Mutating a minibinder against a PUA-like domain protein

The target is the rRNA small subunit methyltransferase F RNA-binding PUA-like domain-containing protein from a candidate division WOR-3 bacterium.

Target sequence, possibly a single domain: MVEKILKEIKNRFGIPEEVFTNWKLVLAGDLWIMSDEAYAFPIKNFSRRGIRLVRVYRDGYKLTTAGIQIFGKYATRNVLEISPEQVEDYLEGKDLFMNSSNVENGQVIVKCGDDYLGSGLYVNGKIKNQLPKGRRWY

Starting binder sequence: MSREELRKELIAALEIHIKMLRELGGSYFIRKLAEALESLLEDLKRGNFSDSVREKVEKLERLAKASEFSQSQEIAKGMRKFMDS

Structure prediction before any mutation:
């Protein structure tokens, strides 16, 4: 199951499976990534360990915002560059309108320069914002 | 659980989580999250529990939610519980 998820992420975004080899990957509904220390030393009153990397749905997989912000730099496919002027709109949760020949319909990684911001859903010139609600970083 | 036991668990959780974030690396957002966590860890170790620390916990909650960092969200909840005890 984990191998299938990593292959699907590689097929969609070009992120090599090798970037995950030094980490513990735990399938607990969703796919989680954690250090050896986080895996080995559960803290009694802290049930969540590590970082949710991939949300697992009945009909697919979705790279999380955290996964994009950490591992998006390794992506070679379906990465959408937005302008600095568009960053504020994106971070406020607004949809963006732009045509791109470099992405396929479906989930895209949204970036500006070296900052990998989060998820979007690209459909024929529209990018639906998929940042979690209530998220303003800048 | 006792207040001191919660403090020790928070320190352990912070140290493990901060180390993991530093090793993963990442964008500006990951660095900002790590900085917020480090600031709280130092306050907790020094016993500094002024009202400014409550503001740091609120900032951590927003940063963790925005990036979907569940462990950071649990840490923020634990810090709030400790501050209110």
């Amino acid at each position: 199951m984990v191998e299938k998820i990593l292959k699907e992420i590689k097929n969609r975004f070009g992120i090599p499976e090798e970037v995950f080899t030094n980490w513990k990957l735990v399938l607990a509904g969703d796919l989680w990534i954690m250090s050896d220390e986080a895996y080995a030393f559960p803290i009694k009153n802290f049930s969540r360990r590590g970082i949710r990397l991939v949300r697992v749905y009945r009909d697919g997989y979705k790279l999380t915002t955290a996964g994009i912000q950490i591992f998006g730099k390794y992506a070679t496919r379906n990465v959408l560059e937005i302008s600095p002027e568009q960053v504020e709109d994106y971070l406020e949760g607004k949809d963006l309108f732009m045509n791109s020949s470099n992405v396929e319909n479906g989930q895209v990684i949204v970036k500006c320069g070296d900052d990998y911001l989060g998820s979007g859903l690209y459909v024929n010139g529209k990018i639906k914002n998929q940042l979690p609600k209530g998220r303003r970083w800048y | 659980m006792s207040r001191e036991e919660l403090r020790k668990e928070l320190i352990a959780a912070l140290e493990i989580h901060i180390k993991m974030l530093r090793e993963l690396g990442g964008s500006y957002f990951i660095r900002k999250l790590a900085e917020a966590l480090e600031s709280l860890l130092e306050d907790l170790k020094r016993g500094n529990f002024s009202d400014s620390v409550r503001e740091k916990v609120e900032k951590l909650e927003r940063l963790a939610k925005a990036s979907e960092f569940s462990q950071s969200q649990e840490i923020a909840k634990g810090m709030r519980k400790f501050m209110d005890s």

All structures here are predicted, and every binding outcome is computed from their interfaces rather than measured.

1. What does F29Y do to the starting binder, whose helix 2 phenylalanine rests against target Q69, L117 and W137? It is predicted to improve binding, and the variant becomes the current lead. The tyrosine keeps target W137 and reaches L91, while binder S67 loses its hydrogen bond to target Q69. A slightly longer aromatic side chain may fit this patch better.

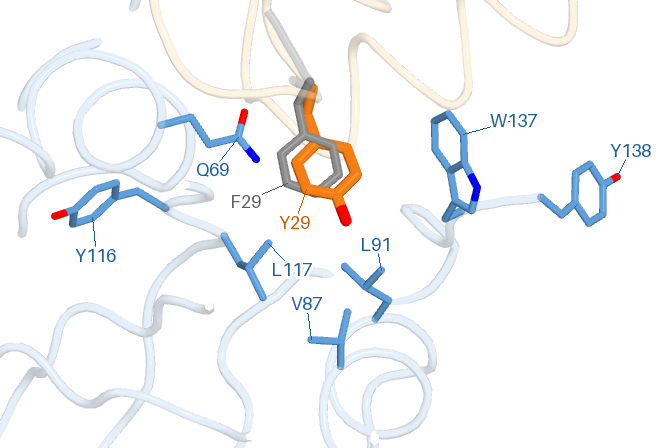
F29Y, with the old side chain in gray, the new one in orange and target residues including Q69, L91, L117 and W137 in blue. Each close-up shows one of several predicted models, with close polar atoms joined by dashes; the description keeps to bonds found in a majority of the models.

2. How does S67V/S70D fare, when binder S67 has no steady partner and S70 touches target R48? Predicted affinity increases, and both mutations are carried forward. V67 meets target T65 and forms a backbone hydrogen bond with target A66, while D70 lies against target W32 and R48 and makes a salt bridge with R52. An acid plausibly suits these arginines, but neither mutation is tested alone.

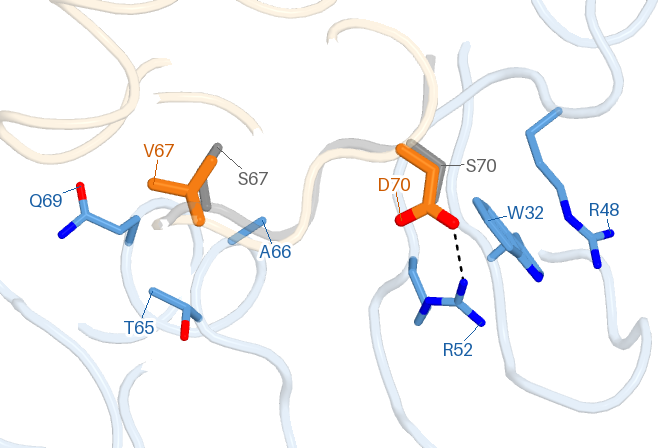
S67V/S70D with target W32, R48, R52, T65 and A66.

3. What about S27Q, at a binder loop serine that hydrogen-bonds to the backbone of target Q69 and Y116 and touches D115? The variant scores below the current lead and is dropped. Glutamine keeps the backbone-to-backbone bond with target Q69 but not the serine's other hydrogen bonds, and binder R31 loses its salt bridge to target D115. A short side chain probably lets this loop sit closer.

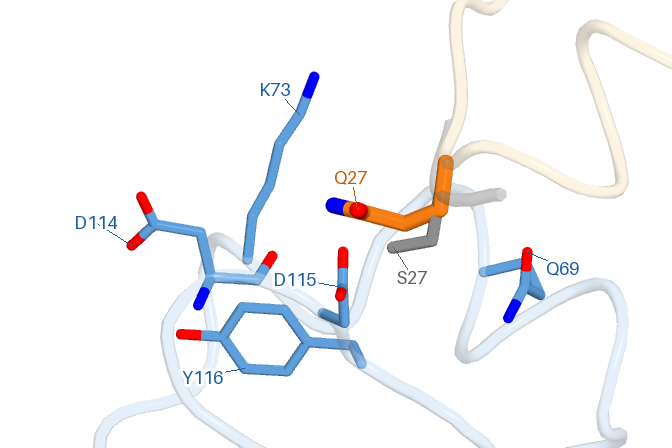
S27Q beside target Q69, D115 and Y116.

4. Does F69L change anything where the binder's phenylalanine leans on target I51? Predicted affinity is about the same, so the current lead stands. Leucine contacts target I51 and A66, while binder H17 and Y29 lose hydrogen bonds to the target. In this arrangement, either hydrophobic side chain seems adequate.

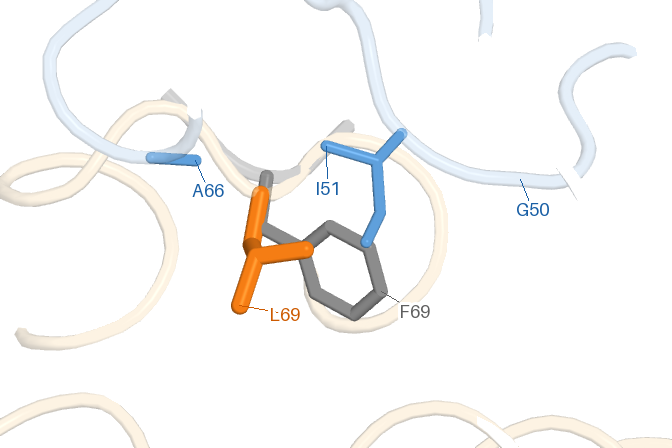
F69L with target G50, I51 and A66.

5. What follows from A12R, at a helix 1 alanine that only grazes target F41? The predicted effect is negative, and alanine stays. The arginine finds no stable partner on the target. A long, charged side chain may be costly beside this hydrophobic patch when nothing pairs with it, though the contacts do not settle the cause.

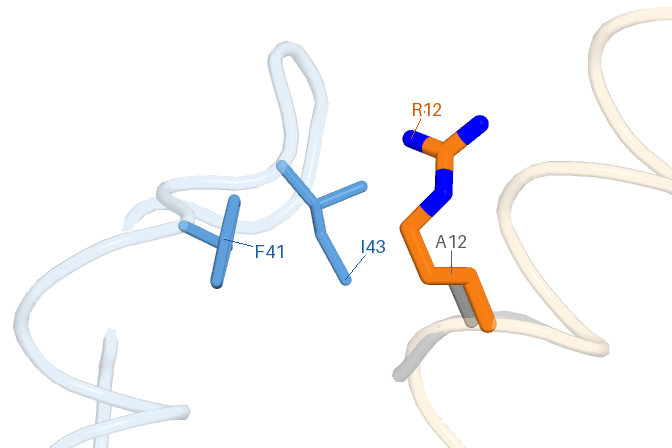
A12R near target F41 and I43.

6. How does L6F/S27Q compare, given that binder L6 makes no lasting contact and S27 bonds to the backbone of target Q69 and Y116? The pair is predicted to impair binding and is not kept. F6 touches target N45, and Q27 bonds to the backbone of target Q69, D114 and Y116, but binder Y28 and I30 lose their backbone hydrogen bonds to the target. Since S27Q also scores lower alone, a disturbed loop is the likelier cause.

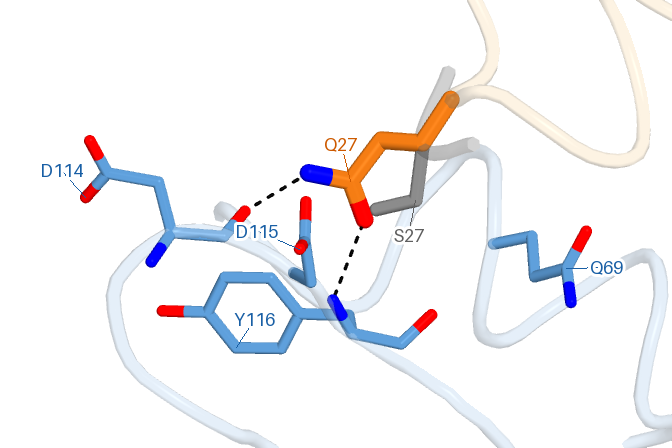
S27Q with target Q69, D114, D115 and Y116.

7. What happens with K65F/I75M, where binder K65 only brushes target P132 and binder I75 is just within reach of target F46? Predicted affinity decreases, leaving the current lead in place. Each new side chain sits more firmly against that same partner, but binder E74 loses contact with target F46 and S47 and its hydrogen bond to the R48 backbone. That loss may outweigh the added packing, and either mutation could be responsible.

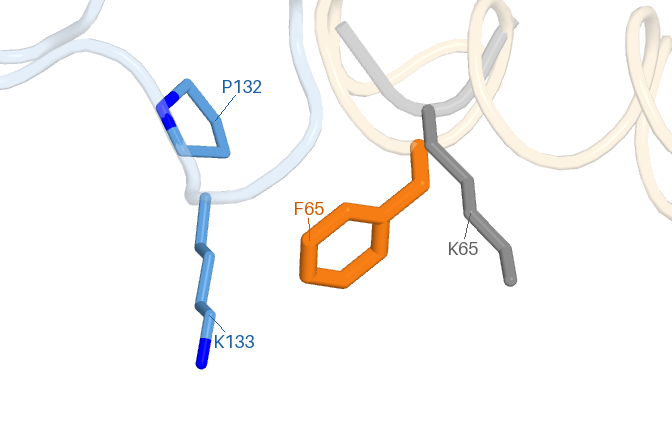
K65F next to target P132 and K133.

8. What is the effect of L24Q/E68M, when binder L24 nestles among target W23, I70 and F71, and binder E68 forms a salt bridge with target R55 and hydrogen bonds with T65? This variant scores far below the current lead and is discarded. No reliable bound arrangement emerges, so its contacts cannot be read. Putting an amide in a hydrophobic patch and removing a paired charge are both plausible causes, and the variant does not separate them.

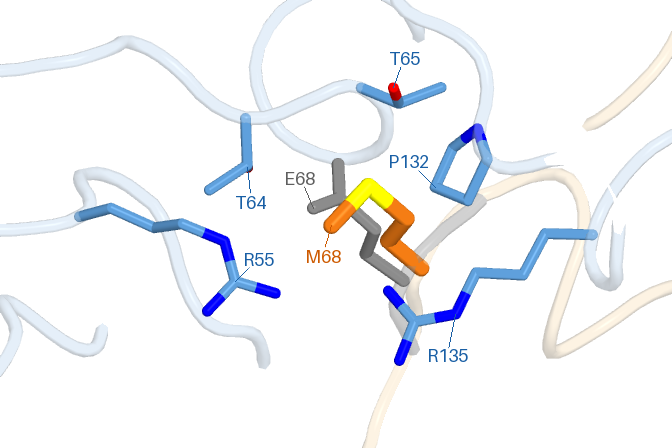
E68M with target R55, T64, T65 and P132.

9. Where does L10M/Y28W land, with binder L10 against target F46, and binder Y28 touching target W137 and bonding through its backbone to D115? The predicted effect is neutral, and neither mutation is kept. M10 only skims target F46, and W28 makes glancing contact with target Q69 and D115. New contacts elsewhere, such as binder L21 with target I51, may offset the losses.

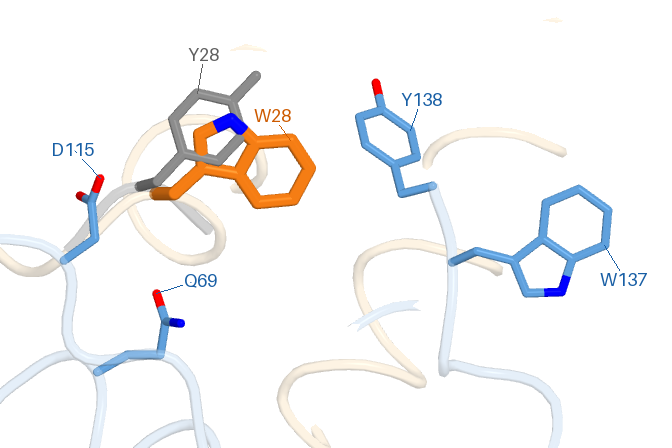
Y28W near target Q69, D115 and W137.

10. What does L6F do alone, at a binder leucine with no regular target partner? It scores about level with the current lead, which is retained. The phenylalanine settles against target N45 and F46, yet this extra contact brings no evident predicted gain. The result supports S27Q as the source of the decline in variant 6.

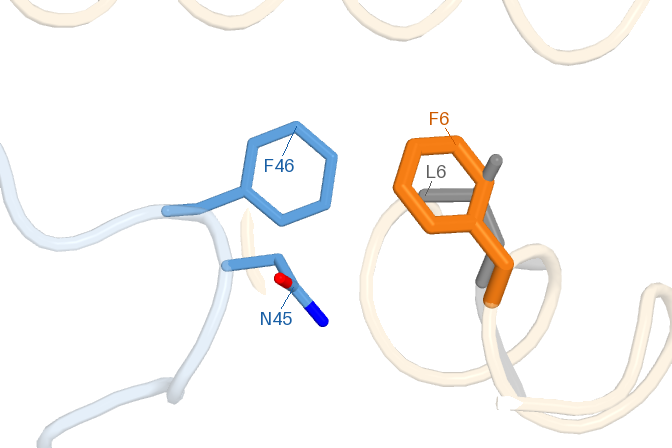
L6F beside target N45 and F46.

11. How does V67H/F69W fare, when binder V67 touches target T65 and shares a backbone hydrogen bond with target A66, and binder F69 rests on target I51? Predicted affinity increases greatly, making this the current lead. Both positions change partners: H67 hydrogen-bonds to target Q69 and the R135 backbone and lies along R135, while W69 hydrogen-bonds to target Q69 and meets W137. These rings can both pack and donate a hydrogen bond, which may suit this partly polar surface. This variant alone cannot divide the credit.

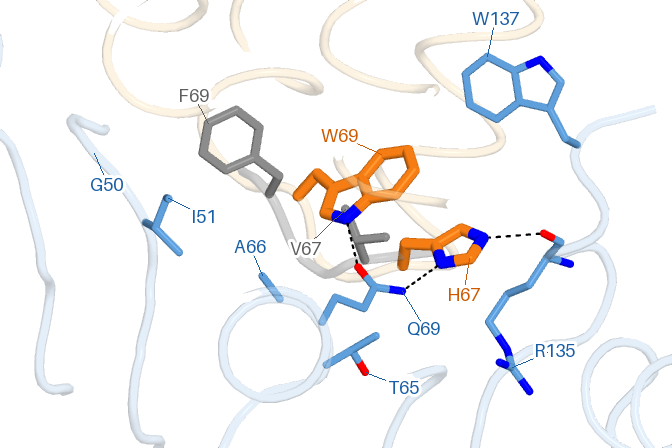
V67H/F69W with target I51, T65, A66, Q69, R135 and W137.

12. What if H67V restores valine in place of the histidine that bonds to target Q69 and R135? The predicted effect is strongly negative, so histidine stays. Valine returns to the backbone bond with target A66, and its side chain cannot make the histidine's hydrogen bonds. This single mutation shows that H67 matters to the prediction when W69 is present, probably through those bonds.

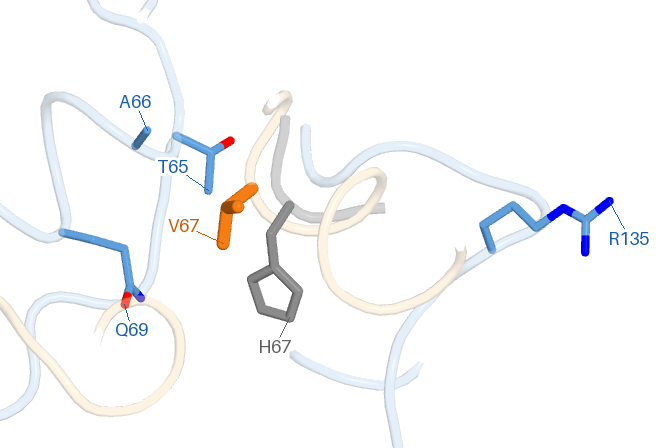
H67V with target T65, A66, Q69 and R135.

13. And Y28G/H67V, which replaces the same histidine along with a binder tyrosine that now hardly reaches target D115? It is predicted to impair binding severely and is set aside. V67 again sits at target A66, and G28 has only a faint contact with target Q69. H67V alone produces a large drop, so little can be inferred about the glycine.

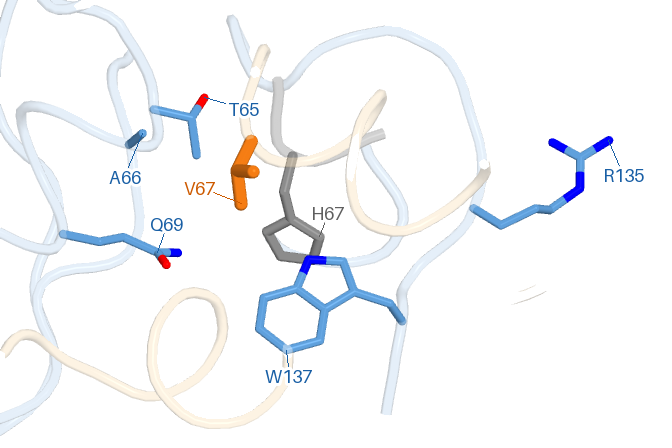
H67V among target A66, Q69, R135 and W137.

14. What comes of E9S, at a binder glutamate that touches target F41, K44, N45 and F46 and hydrogen-bonds to K44 and N45? Predicted affinity hardly moves, and E9 is retained. Serine keeps only the contact with target F46. The glutamate's bonds may add little net benefit, perhaps because water can satisfy the same groups.

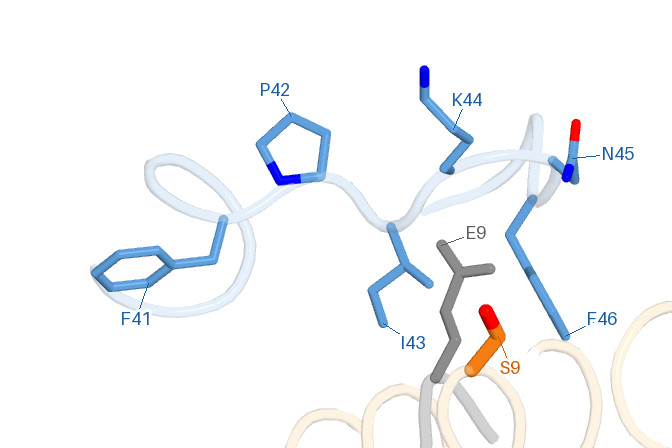
E9S beside the target loop from F41 to F46.

15. How does E9S/A12R compare, replacing that glutamate together with binder A12, which now rests against target F41? The variant scores about the same as the current lead and is not adopted. S9 again touches target F46, while R12 forms a salt bridge with target E37 and contacts I43. Finding a charged partner may explain why arginine is tolerated here and not in variant 5, but binder positions 9, 67 and 69 all differ between the two.

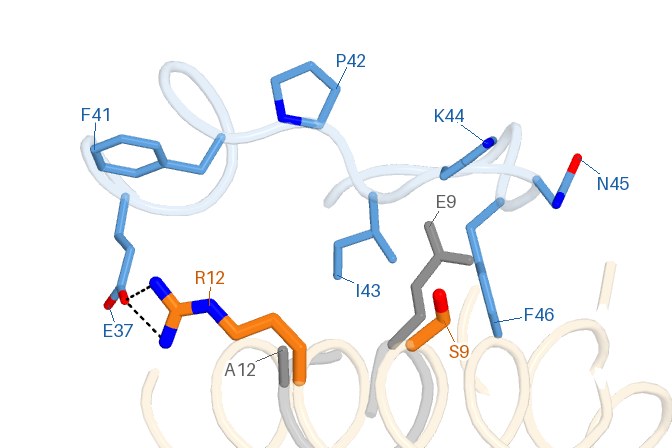
E9S/A12R with target E37, F41, I43 and F46.

16. Does K65V matter, at a helix 3 lysine with no consistent target contact? Predicted binding is essentially unchanged, so lysine remains. Valine only just reaches target P132, which suggests that this position lies at the margin of the interface.

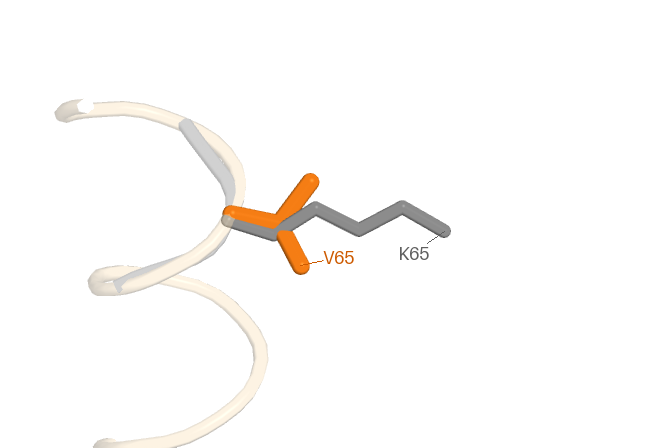
K65V, with no target residue close enough to be drawn.

17. What does G25N/W69L do, when binder G25 lightly touches target I70 and K73, and binder W69 bonds to target Q69 and lies against W137? Predicted affinity decreases, and the current lead holds. N25 gains a backbone hydrogen bond to target K73, while L69 turns to target I51 and A66. Losing the tryptophan's contacts is a plausible reason, although an effect of G25N cannot be excluded.

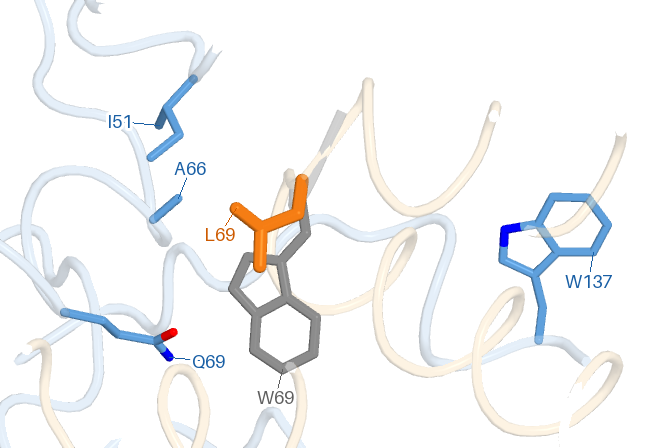
W69L with target I51, A66, Q69 and W137.

The best design overall is variant 11, which carries F29Y/S67H/F69W/S70D relative to the start. It scores far above the starting binder, and its interface is predicted with confidence.

Final binder sequence: MSREELRKELIAALEIHIKMLRELGGSYYIRKLAEALESLLEDLKRGNFSDSVREKVEKLERLAKAHEWDQSQEIAKGMRKFMDS

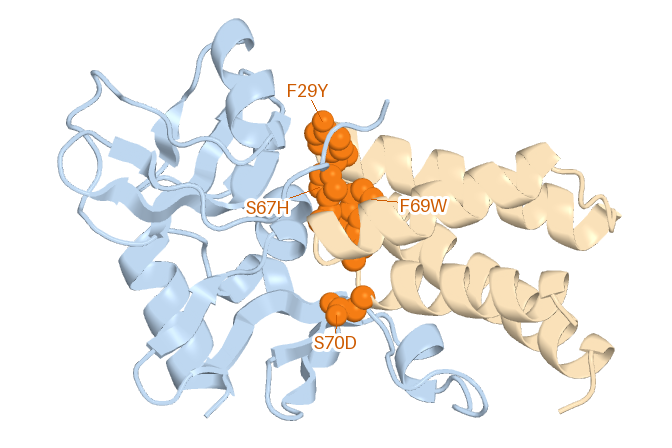
The final complex, with the target in pale blue, the binder in pale orange and side chains that differ from the start as orange spheres.

The predictions favor a binder that engages target Q69, R135 and W137 with rings able to form hydrogen bonds. Histidine at binder position 67 has the clearest support, and tyrosine at 29 is favored as a single mutation. Tryptophan at 69 and aspartate at 70, the latter paired with target R52, belong to the best design but each arrives with another mutation. At position 27, a small serine that bonds to the target backbone is preferred over glutamine.

The rest of the modelled interface relies on hydrophobic helix 1 residues: binder L10 and A13 at target F46, binder M20 at target M34 and I51, and binder L24 at target W23, I70 and F71. Acidic side chains supply polar anchors, with binder E68 at target R55 and T65 and binder E74 at target S47. These roles come from contacts and combined mutations, so their individual weights are uncertain. Binder positions 6, 9 and 65 tolerate the single mutations tried without a predicted gain.

The predictions argue against valine at 67 beside W69, glutamine at 27, an unpaired arginine at 12, and the pairs K65F/I75M, G25N/W69L and especially L24Q/E68M. They favor keeping the hydrogen bonds around target Q69 and matching each patch's chemistry over simply adding contacts at the edges.